# Variants of an antibody Fv against a Pam3 gp18 domain protein

The target was the cyanophage baseplate Pam3 plug gp18 domain-containing protein from Acetobacteraceae.

Target sequence (residues written without a prefix): MIYSIPLDALPSQETSCTLSGQACRFWVRQLATGLYIDVWVNQNAIVSGCLCRNNVDILQNPASPLPGTLMVVDQQGAQDPDYTGLGDRYLLIYTERSS

Starting Fv (heavy chain H: and light chain L:, each numbered sequentially): VH: EVQLVESGGGLVQPGGSLRLSCAASGFTFSNSQMNWVRQAPGKGLEWVGEIKSKANGGTTHYAESVKGRFTISRDDSKNSLYLQMNSLKTEDTAVYYCARNNGLIRFDGGSIATFDPWGQGTTVTVSS VL: DIVMTQTPLSLSVTPGQPASISCKSSQSLLDDNGHTNLNWVLQKPGQSPQRLIYEVSNRDSGVPDRFSGSGSGTDFTLKISRVEAEDVGVYYCMQLRSPPTFGQGTKLEIK

Computed backbone of the complex, before any changes:
């Protein structure tokens, strides 16, 4: 199953959702060098300060508790994301491994 | 800032018609499923209906209490949601809110719905 | 339609004390994809509704951590660990499986 996690076009935001039955929290923020994301699953930090690159899995840790991939994907090309396109051009996509 | 502003409420006689508008700003309206919810004076919240995004077919669904009398439409070029209310009854008297569905969006076009934000509401009074 | 039943319908609480609101659904809110689409909405006096908690336990941005949601299947609870004066209003649970339905509301007042 493929999900888009809703984000607004804000320079800093936190949002939460349930992915694969687990409570997830995200902190997405724009720095001078790019868009960065932190991910918590069941209150445990699993990603800290990851630079979001277009179509690159954020969950590259083999100990990740989420059975899937998480990436920001440019819907109009292949550019790395910035906050002004969040929720439209740049979507945060979770792709769950099918059971 | 994400905002929804309703307008078009007023006093109307039973059997009359009224069209409500909801102006959206601060988000990509064309990608969003939208909803109407109402609240009769001194009562709780009641869902009225929904309209899906154009990409998901733009289909509408309605509560049984309004089906056949109310029509939801949208104009993505104006970032606007509409509620056409026909054959109005006194039980339609309420504050009408629009709300964005801001939930997880499935690849197949369904969503795991949650309403955020809500508008400030517009009052409809159906009375002789 | 899924009937949502809240208890209590009215709650009067001394500031600083905890509060708990129960919400029961007539059917399981767990969907075929493992999501439980139960939300809590607060309507403060004279204001429009605002999202408080979504998908059972996810607090909206800006909601104090003294609010917590829990539950599964048909039984859900909203807890406020220490009630403050700004918490007054009517709390609604709502399910969004289809068609959306709301609980009757729980009016929270300060004693």
């Amino acid at each position: 199953m493929i999900y888009s996690i809703p984000l607004d076009a804000l320079p800093s935001q936190e949002t939460s959702c349930t992915l694969s039955g687990q409570a997830c929290r995200f902190w997405v923020r724009q720095l001078a060098t790019g868009l960065y994301i932190d991910v918590w699953v069941n209150q445990n930090a699993i990603v800290s300060g990851c630079l979001c690159r277009n179509n690159v899995d954020i969950l590259q840790n083999p100990a990740s508790p989420l059975p899937g991939t998480l990436m920001v994907v440019d819907q109009q090309g292949a550019q790395d994301p910035d906050y002004t396109g969040l929720g439209d051009r740049y979507l945060l996509i979770y792709t769950e491994r099918s059971s | 800032e994400v905002q929804l502003v309703e307008s078009g409420g007023g006093l109307v006689q039973p059997g009359g018609s009224l069209r409500l508008s909801c102006a959206a700003s601060g988000f990509t309206f064309s990608n969003s499923q939208m909803n109407w919810v109402r609240q009769a004076p001194g009562k709780g919240l009641e869902w009225v209906g929904e309209i899906k995004s154009k990409a998901n077919g733009g289909t509408t669904h309605y509560a049984e209490s309004v089906k056949g009398r109310f029509t939801i439409s949208r104009d993505d070029s104006k970032n606007s949601l509409y509620l056409q209310m026909n054959s109005l009854k006194t039980e339609d008297t309420a504050v009408y809110y629009c709300a964005r569905n801001n939930g997880l969006i499935r690849f197949d076009g369904g969503s795991i719905a949650t309403f955020d934000p809500w508008g400030q509401g517009t009052t409809v009074t159906v009375s002789s | 339609d899924i009937v949502m039943t809240q208890t209590p319908l009215s709650l009067s609480v001394t500031p600083g004390q905890p509060a708990s609101i129960s919400c029961k659904s007539s059917q399981s809110l767990l969907d075929d994809n493992g999501h439980t689409n139960l939300n809590w909405v607060l309507q403060k006096p004279g204001q429009s509704p605002q999202r408080l908690i979504y998908e059972v336990s996810n607090r909206d941005s800006g909601v104090p951590d003294r609010f917590s949601g829990s539950g599964s299947g048909t039984d859900f609870t909203l807890k406020i660990s220490r009630v403050e004066a700004e918490d007054v209003g009517v709390y609604y649970c709502m399910q969004l499986r289809s068609p959306p339905t709301f609980g009757q509301g729980t009016k929270l007042e300060i004693k």

All structures and outcomes here were predicted computationally, and none was checked by experiment.

## 1. L:N33→D and L:S61→I

In our computational screen, L:N33→D with L:S61→I was predicted to strengthen binding over the starting Fv. In CDR-L2, isoleucine rested against E14, which serine had only grazed. In CDR-L1, aspartate kept a faint contact with M1 and also brushed Y3, while H:R106 lost its packing on M1. The larger nonpolar surface at L:61 may have helped, but neither edit was tried alone. This mutant became the working design.

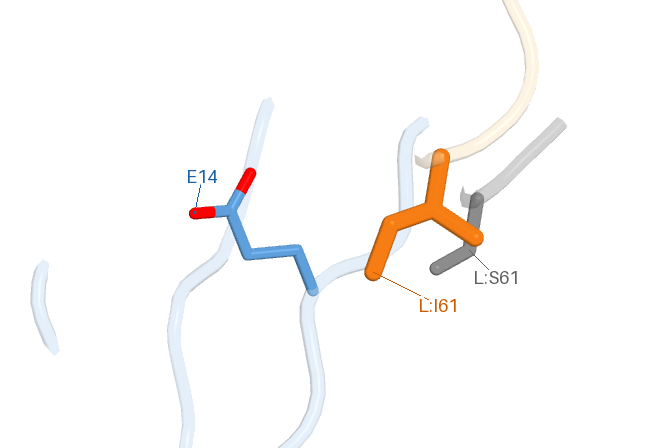
L:S61→I beside E14, with the old side chain gray, the new one orange and the target blue. These views use one predicted model apiece and draw its polar contacts as dashes; only those that persist from model to model count as bonds in the text.

## 2. H:L104→W and L:E55→Q

In silico, the affinity of the mutant carrying H:L104→W and L:E55→Q fell far below that of the working design. No reliable complex emerged. The CDR-H3 leucine had nestled among Y3, I5, C17 and L19, a largely hydrophobic patch on the target's strands, while the CDR-L2 glutamate had lain against T18. Tryptophan was plausibly too bulky for the patch, although glutamine may have contributed. Both edits were dropped.

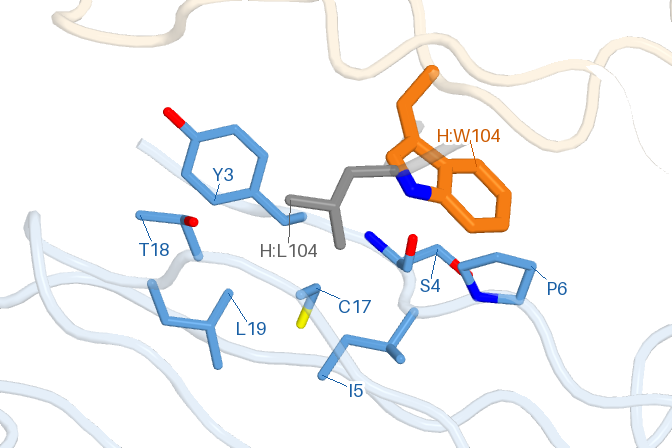
H:L104→W laid onto the earlier pose, among target residues including Y3, I5, C17 and L19.

## 3. L:E55→Y

If tested, L:E55→Y would be expected to come out behind the working design. Tyrosine traded glutamate's contact with T18 for one with C17, and L:H35 picked up packing against Y3. Contact with T18 may have been worth more than anything the ring added. Glutamate stayed.

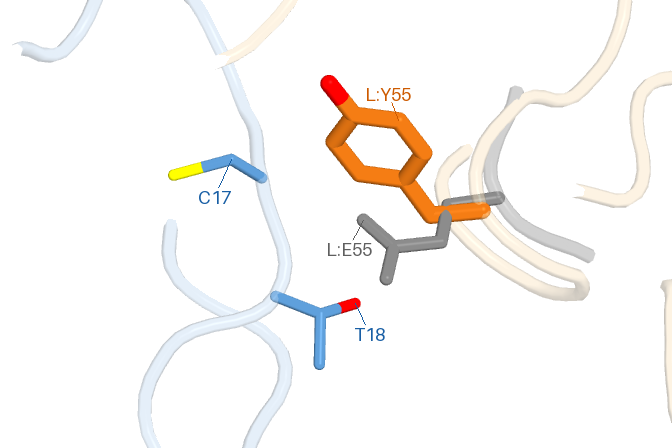
L:E55→Y beside target residues C17 and T18.

## 4. H:T28→K

Our screen predicted that H:T28→K would leave binding about unchanged. Like threonine, the CDR-H1 lysine lay against the target loop at D88, and it added a salt bridge to that residue. L:Y54 also gained a hydrogen bond to the C17 backbone. The cost of desolvating and ordering a flexible lysine may have cancelled these gains. The edit was not kept.

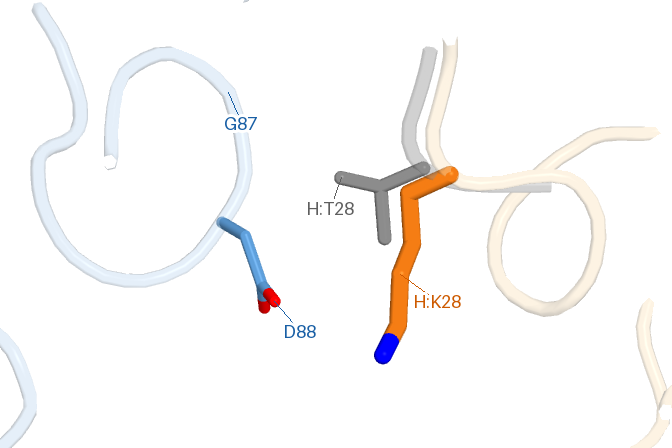
H:T28→K beside target residues G87 and D88.

## 5. H:F107→Y

The computed affinity of the H:F107→Y mutant improved over the working design. Either aromatic residue in this CDR-H3 position leaned on I2 and hydrogen-bonded to it backbone to backbone. The unchanged contacts did not explain the benefit of the added hydroxyl. The edit was carried forward.

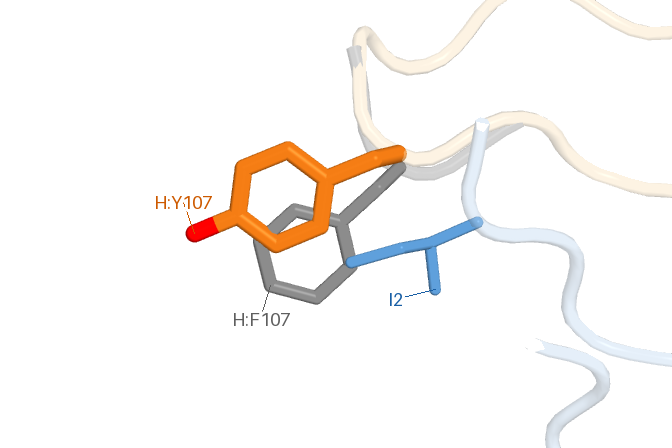
H:F107→Y beside target residue I2.

## 6. H:Q33→W

In a test, H:Q33→W would be expected to finish ahead of the working design. Neither side chain at this CDR-H1 position made lasting contact with the target. Elsewhere, H:R106 regained M1 and H:V2 parted from D8. The effect was presumably indirect, perhaps through the large ring supporting neighboring binder loops. Tryptophan joined the working design.

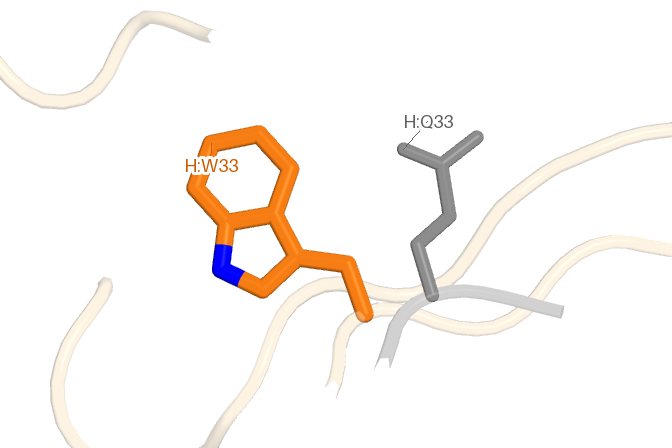
H:Q33→W, with no target residue near enough to be drawn.

## 7. H:I112→D and L:Y54→F

Together, H:I112→D and L:Y54→F were predicted to weaken binding. Aspartate gave up the CDR-H3 isoleucine's glancing contact with Y3. Phenylalanine, in the light framework, still lay against S16 but lacked the hydroxyl that had bonded to its backbone. Either loss could have mattered, and renewed contact between H:V2 and D8 did not compensate. Neither edit was kept.

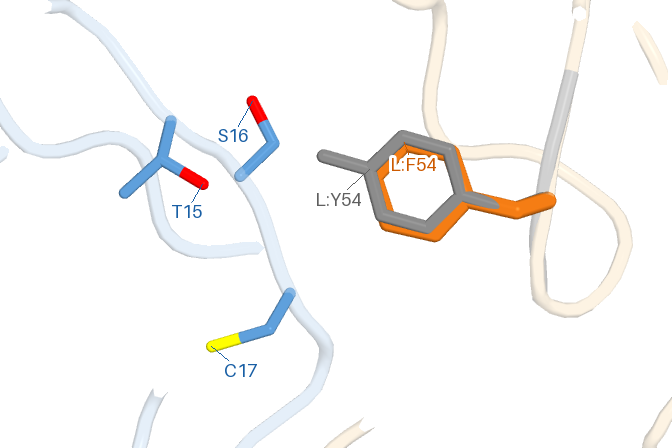
L:Y54→F beside target residues T15, S16 and C17.

## 8. H:R100→H

In silico, the H:R100→H mutant's affinity declined steeply relative to the working design. Arginine, at the base of CDR-H3, had formed a salt bridge with D8, and the mutant could not be placed confidently on the target. Histidine, shorter and mostly neutral, probably could not supply the same reach or charge. Arginine was retained.

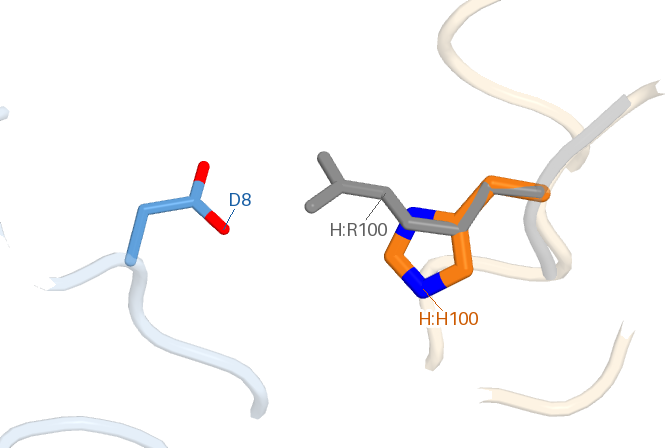
H:R100→H laid onto the earlier pose, beside target residue D8.

## 9. H:T28→Y

If tested, H:T28→Y would be expected to trail the working design. Tyrosine kept the contact with D88, reached A9 and hydrogen-bonded to the T84 backbone, so the contacts alone did not explain the decline. As with lysine, a larger side chain here added interactions without a predicted benefit. Threonine stayed.

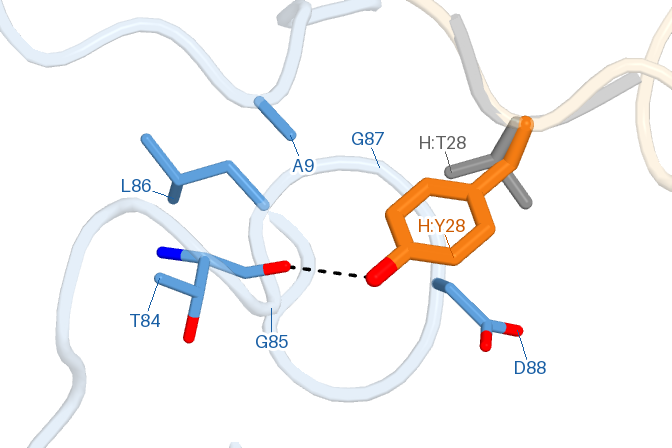
H:T28→Y near target residues including A9, T84 and D88.

## 10. H:T28→S and H:N31→H

In our screen, H:T28→S with H:N31→H was predicted to weaken binding greatly. Serine sat against G87 and D88 and bonded to the G87 backbone. Histidine, also in CDR-H1, packed against D88 and preserved asparagine's hydrogen bond to it, but lost the one to the G87 backbone. The ring may have fitted this loop poorly, though the two edits could not be separated. Both were discarded.

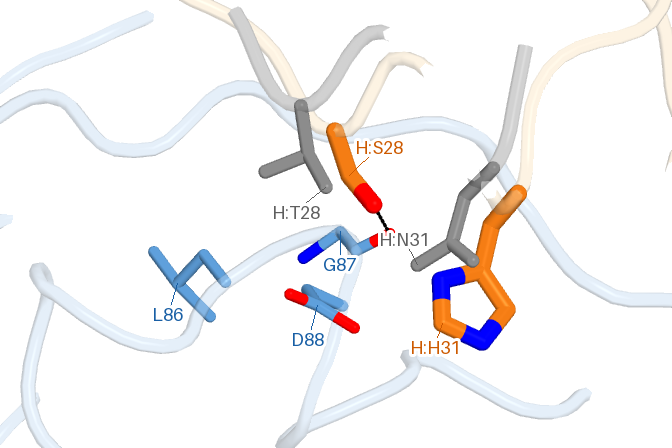
H:T28→S and H:N31→H beside target residues L86, G87 and D88.

## 11. L:H35→V

The modelled affinity of the L:H35→V mutant dropped below that of the working design. The CDR-L1 histidine had both touched and hydrogen-bonded to Y3, whereas valine made no persistent target contact. L:Y54 gained interactions with S16 and C17, but these apparently could not replace the polar ring. The edit was set aside.

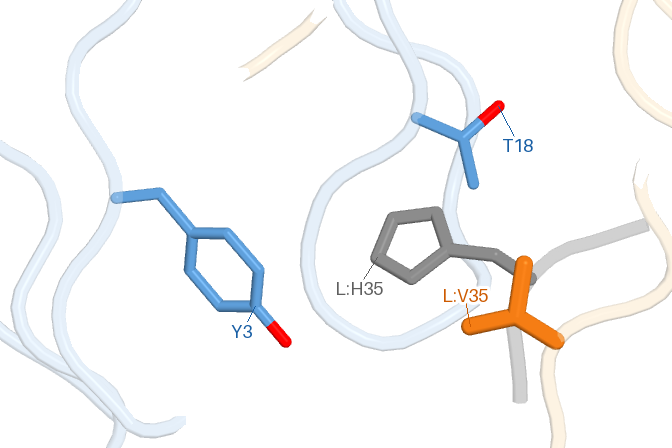
L:H35→V near target residues Y3 and T18.

## 12. L:E55→T

Put to a test, L:E55→T would be expected to outperform the working design. Threonine stayed against T18 and hydrogen-bonded to its side chain, where glutamate had bonded to its backbone. Given tyrosine's result, a compact polar residue seemed to suit this strand.

CDR-H1 also changed partners. H:T28 left D88 to rest on D8 and form hydrogen bonds with D8 and the A9 backbone, while H:N31 lost its bonds to G87 and D88. The benefit may therefore not have been purely local. This mutant became the working design.

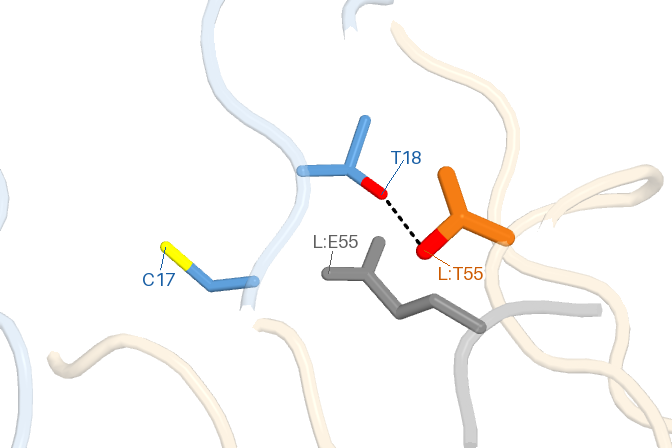
L:E55→T beside target residues C17 and T18.

## 13. L:H35→I

The screen predicted weaker binding for L:H35→I. In the working design, histidine now hydrogen-bonded to E96. Isoleucine merely skimmed Y3, and H:I112 lost its packing on that residue. Together with valine's result, this suggested that L:35 needed a side chain capable of hydrogen bonding. Histidine stayed.

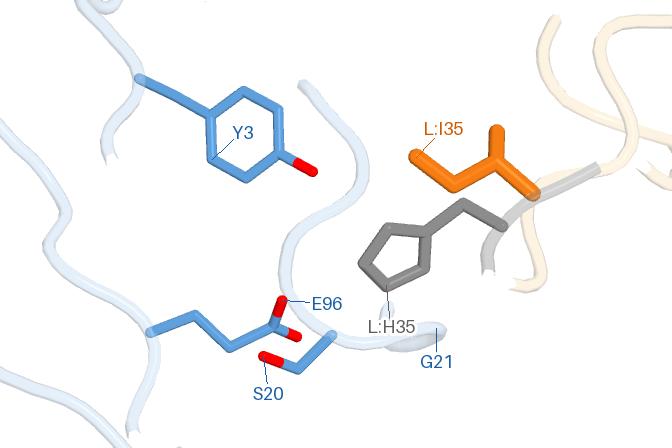
L:H35→I near target residues Y3, S20, G21 and E96.

## 14. L:Y54→M

In silico, the L:Y54→M mutant's affinity sank far below that of the working design. Tyrosine had rested on C17, but methionine found no stable partner. The binder shifted on the target, and H:T28 lost its contacts with D8 and A9. A rigid ring here may have helped set the orientation of the whole Fv. The edit was dropped.

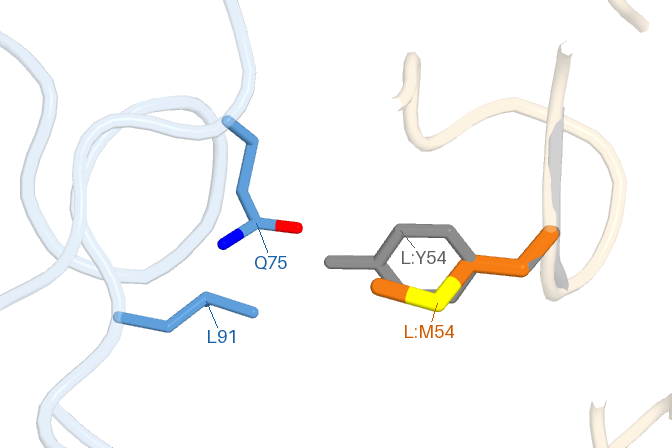
L:Y54→M with the old binder laid onto the new pose, near target residues Q75 and L91.

## 15. H:N31→F

If tested, H:N31→F would be expected to land far behind the working design. Asparagine had by now settled against G87, hydrogen-bonding to the backbones of L7 and L86. Phenylalanine gave no dependable binding pose. Its bulky nonpolar ring could not make those bonds and probably crowded the loops. Asparagine was retained.

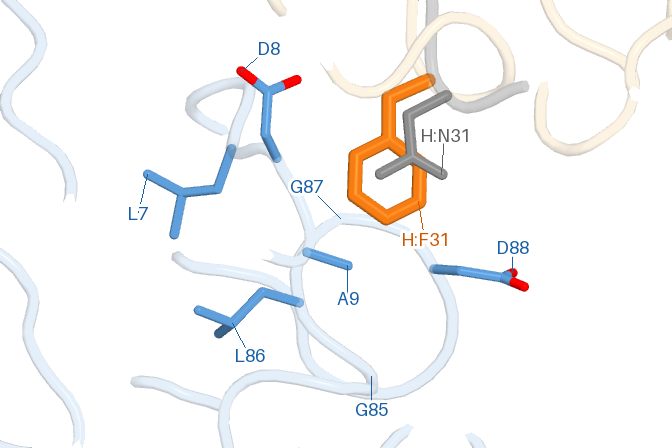
H:N31→F laid onto the earlier pose, near target residues including L7, L86 and G87.

## 16. H:Y107→E

In our screen, H:Y107→E was predicted to weaken binding severely. Tyrosine had engaged I2 through both packing and a backbone hydrogen bond, and with glutamate the binder's placement became uncertain. Since glutamate could in principle make the same backbone bond, the likelier cause was the exchange of an aromatic surface for a negative charge. Tyrosine stayed.

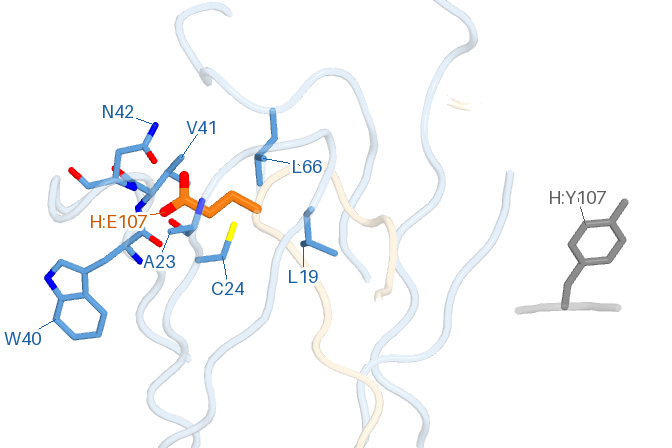
H:Y107→E laid onto the earlier pose, with target residues including L19, A23, W40 and L66.

## 17. H:R106→G

The computed affinity of the H:R106→G mutant declined sharply relative to the working design. Arginine had stretched across M1 and Y3, whereas glycine yielded no well-defined complex. Removing the side chain took away that packing surface and may have loosened CDR-H3 between H:I105 and H:Y107, which bonded to the target backbone. The edit was not kept.

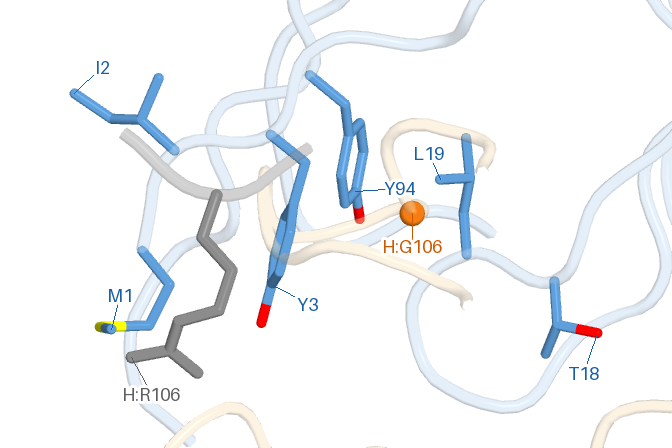
H:R106→G laid onto the earlier pose, near target residues including M1, I2 and Y3.

## The final design and what the predictions favored

Mutant 12 ranked best, with predicted binding far better than that of the starting Fv. It carried H:Q33→W, H:F107→Y, L:N33→D, L:E55→T and L:S61→I.

Final sequence: VH: EVQLVESGGGLVQPGGSLRLSCAASGFTFSNSWMNWVRQAPGKGLEWVGEIKSKANGGTTHYAESVKGRFTISRDDSKNSLYLQMNSLKTEDTAVYYCARNNGLIRYDGGSIATFDPWGQGTTVTVSS VL: DIVMTQTPLSLSVTPGQPASISCKSSQSLLDDDGHTNLNWVLQKPGQSPQRLIYTVSNRDIGVPDRFSGSGSGTDFTLKISRVEAEDVGVYYCMQLRSPPTFGQGTKLEIK

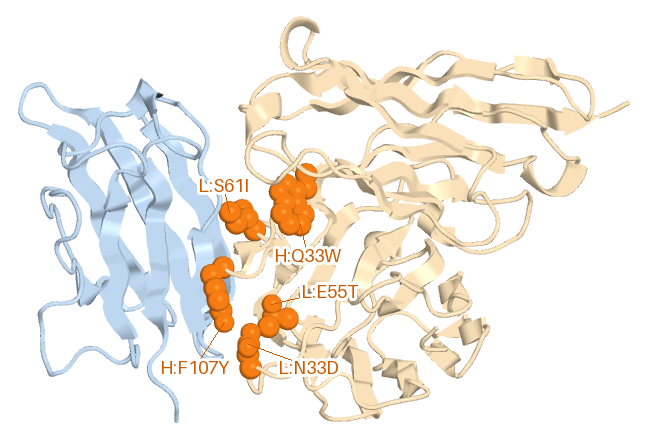
The final complex, with the target pale blue, the binder pale orange and side chains that differ from the start as orange spheres.

The predictions favored a CDR-H3 lying along the target's N-terminal strand, with backbone hydrogen bonds from H:I105 to S4 and from H:Y107 to I2. They supported leucine at H:104 in the hydrophobic patch, a long arginine at H:106 and an aromatic ring, preferably tyrosine, at H:107. Arginine was also preferred at H:100, although its salt bridge to D8 was not among the final contacts.

Around this core, they favored hydrogen-bonding side chains: asparagine at H:31 for the target's loops, histidine at L:35 for Y3 or E96, and threonine at L:55 for T18. Tyrosine suited L:54 beside S16 and C17, and threonine sufficed at H:28. H:W33 appeared to help indirectly, while L:D33 and L:I61 were supported only as a pair.

The predictions argued against large aromatics at H:28, H:31, L:55 and probably H:104, and against aliphatic residues at L:35. Methionine at L:54, histidine at H:100, glycine at H:106 and glutamate at H:107 were all strongly disfavored.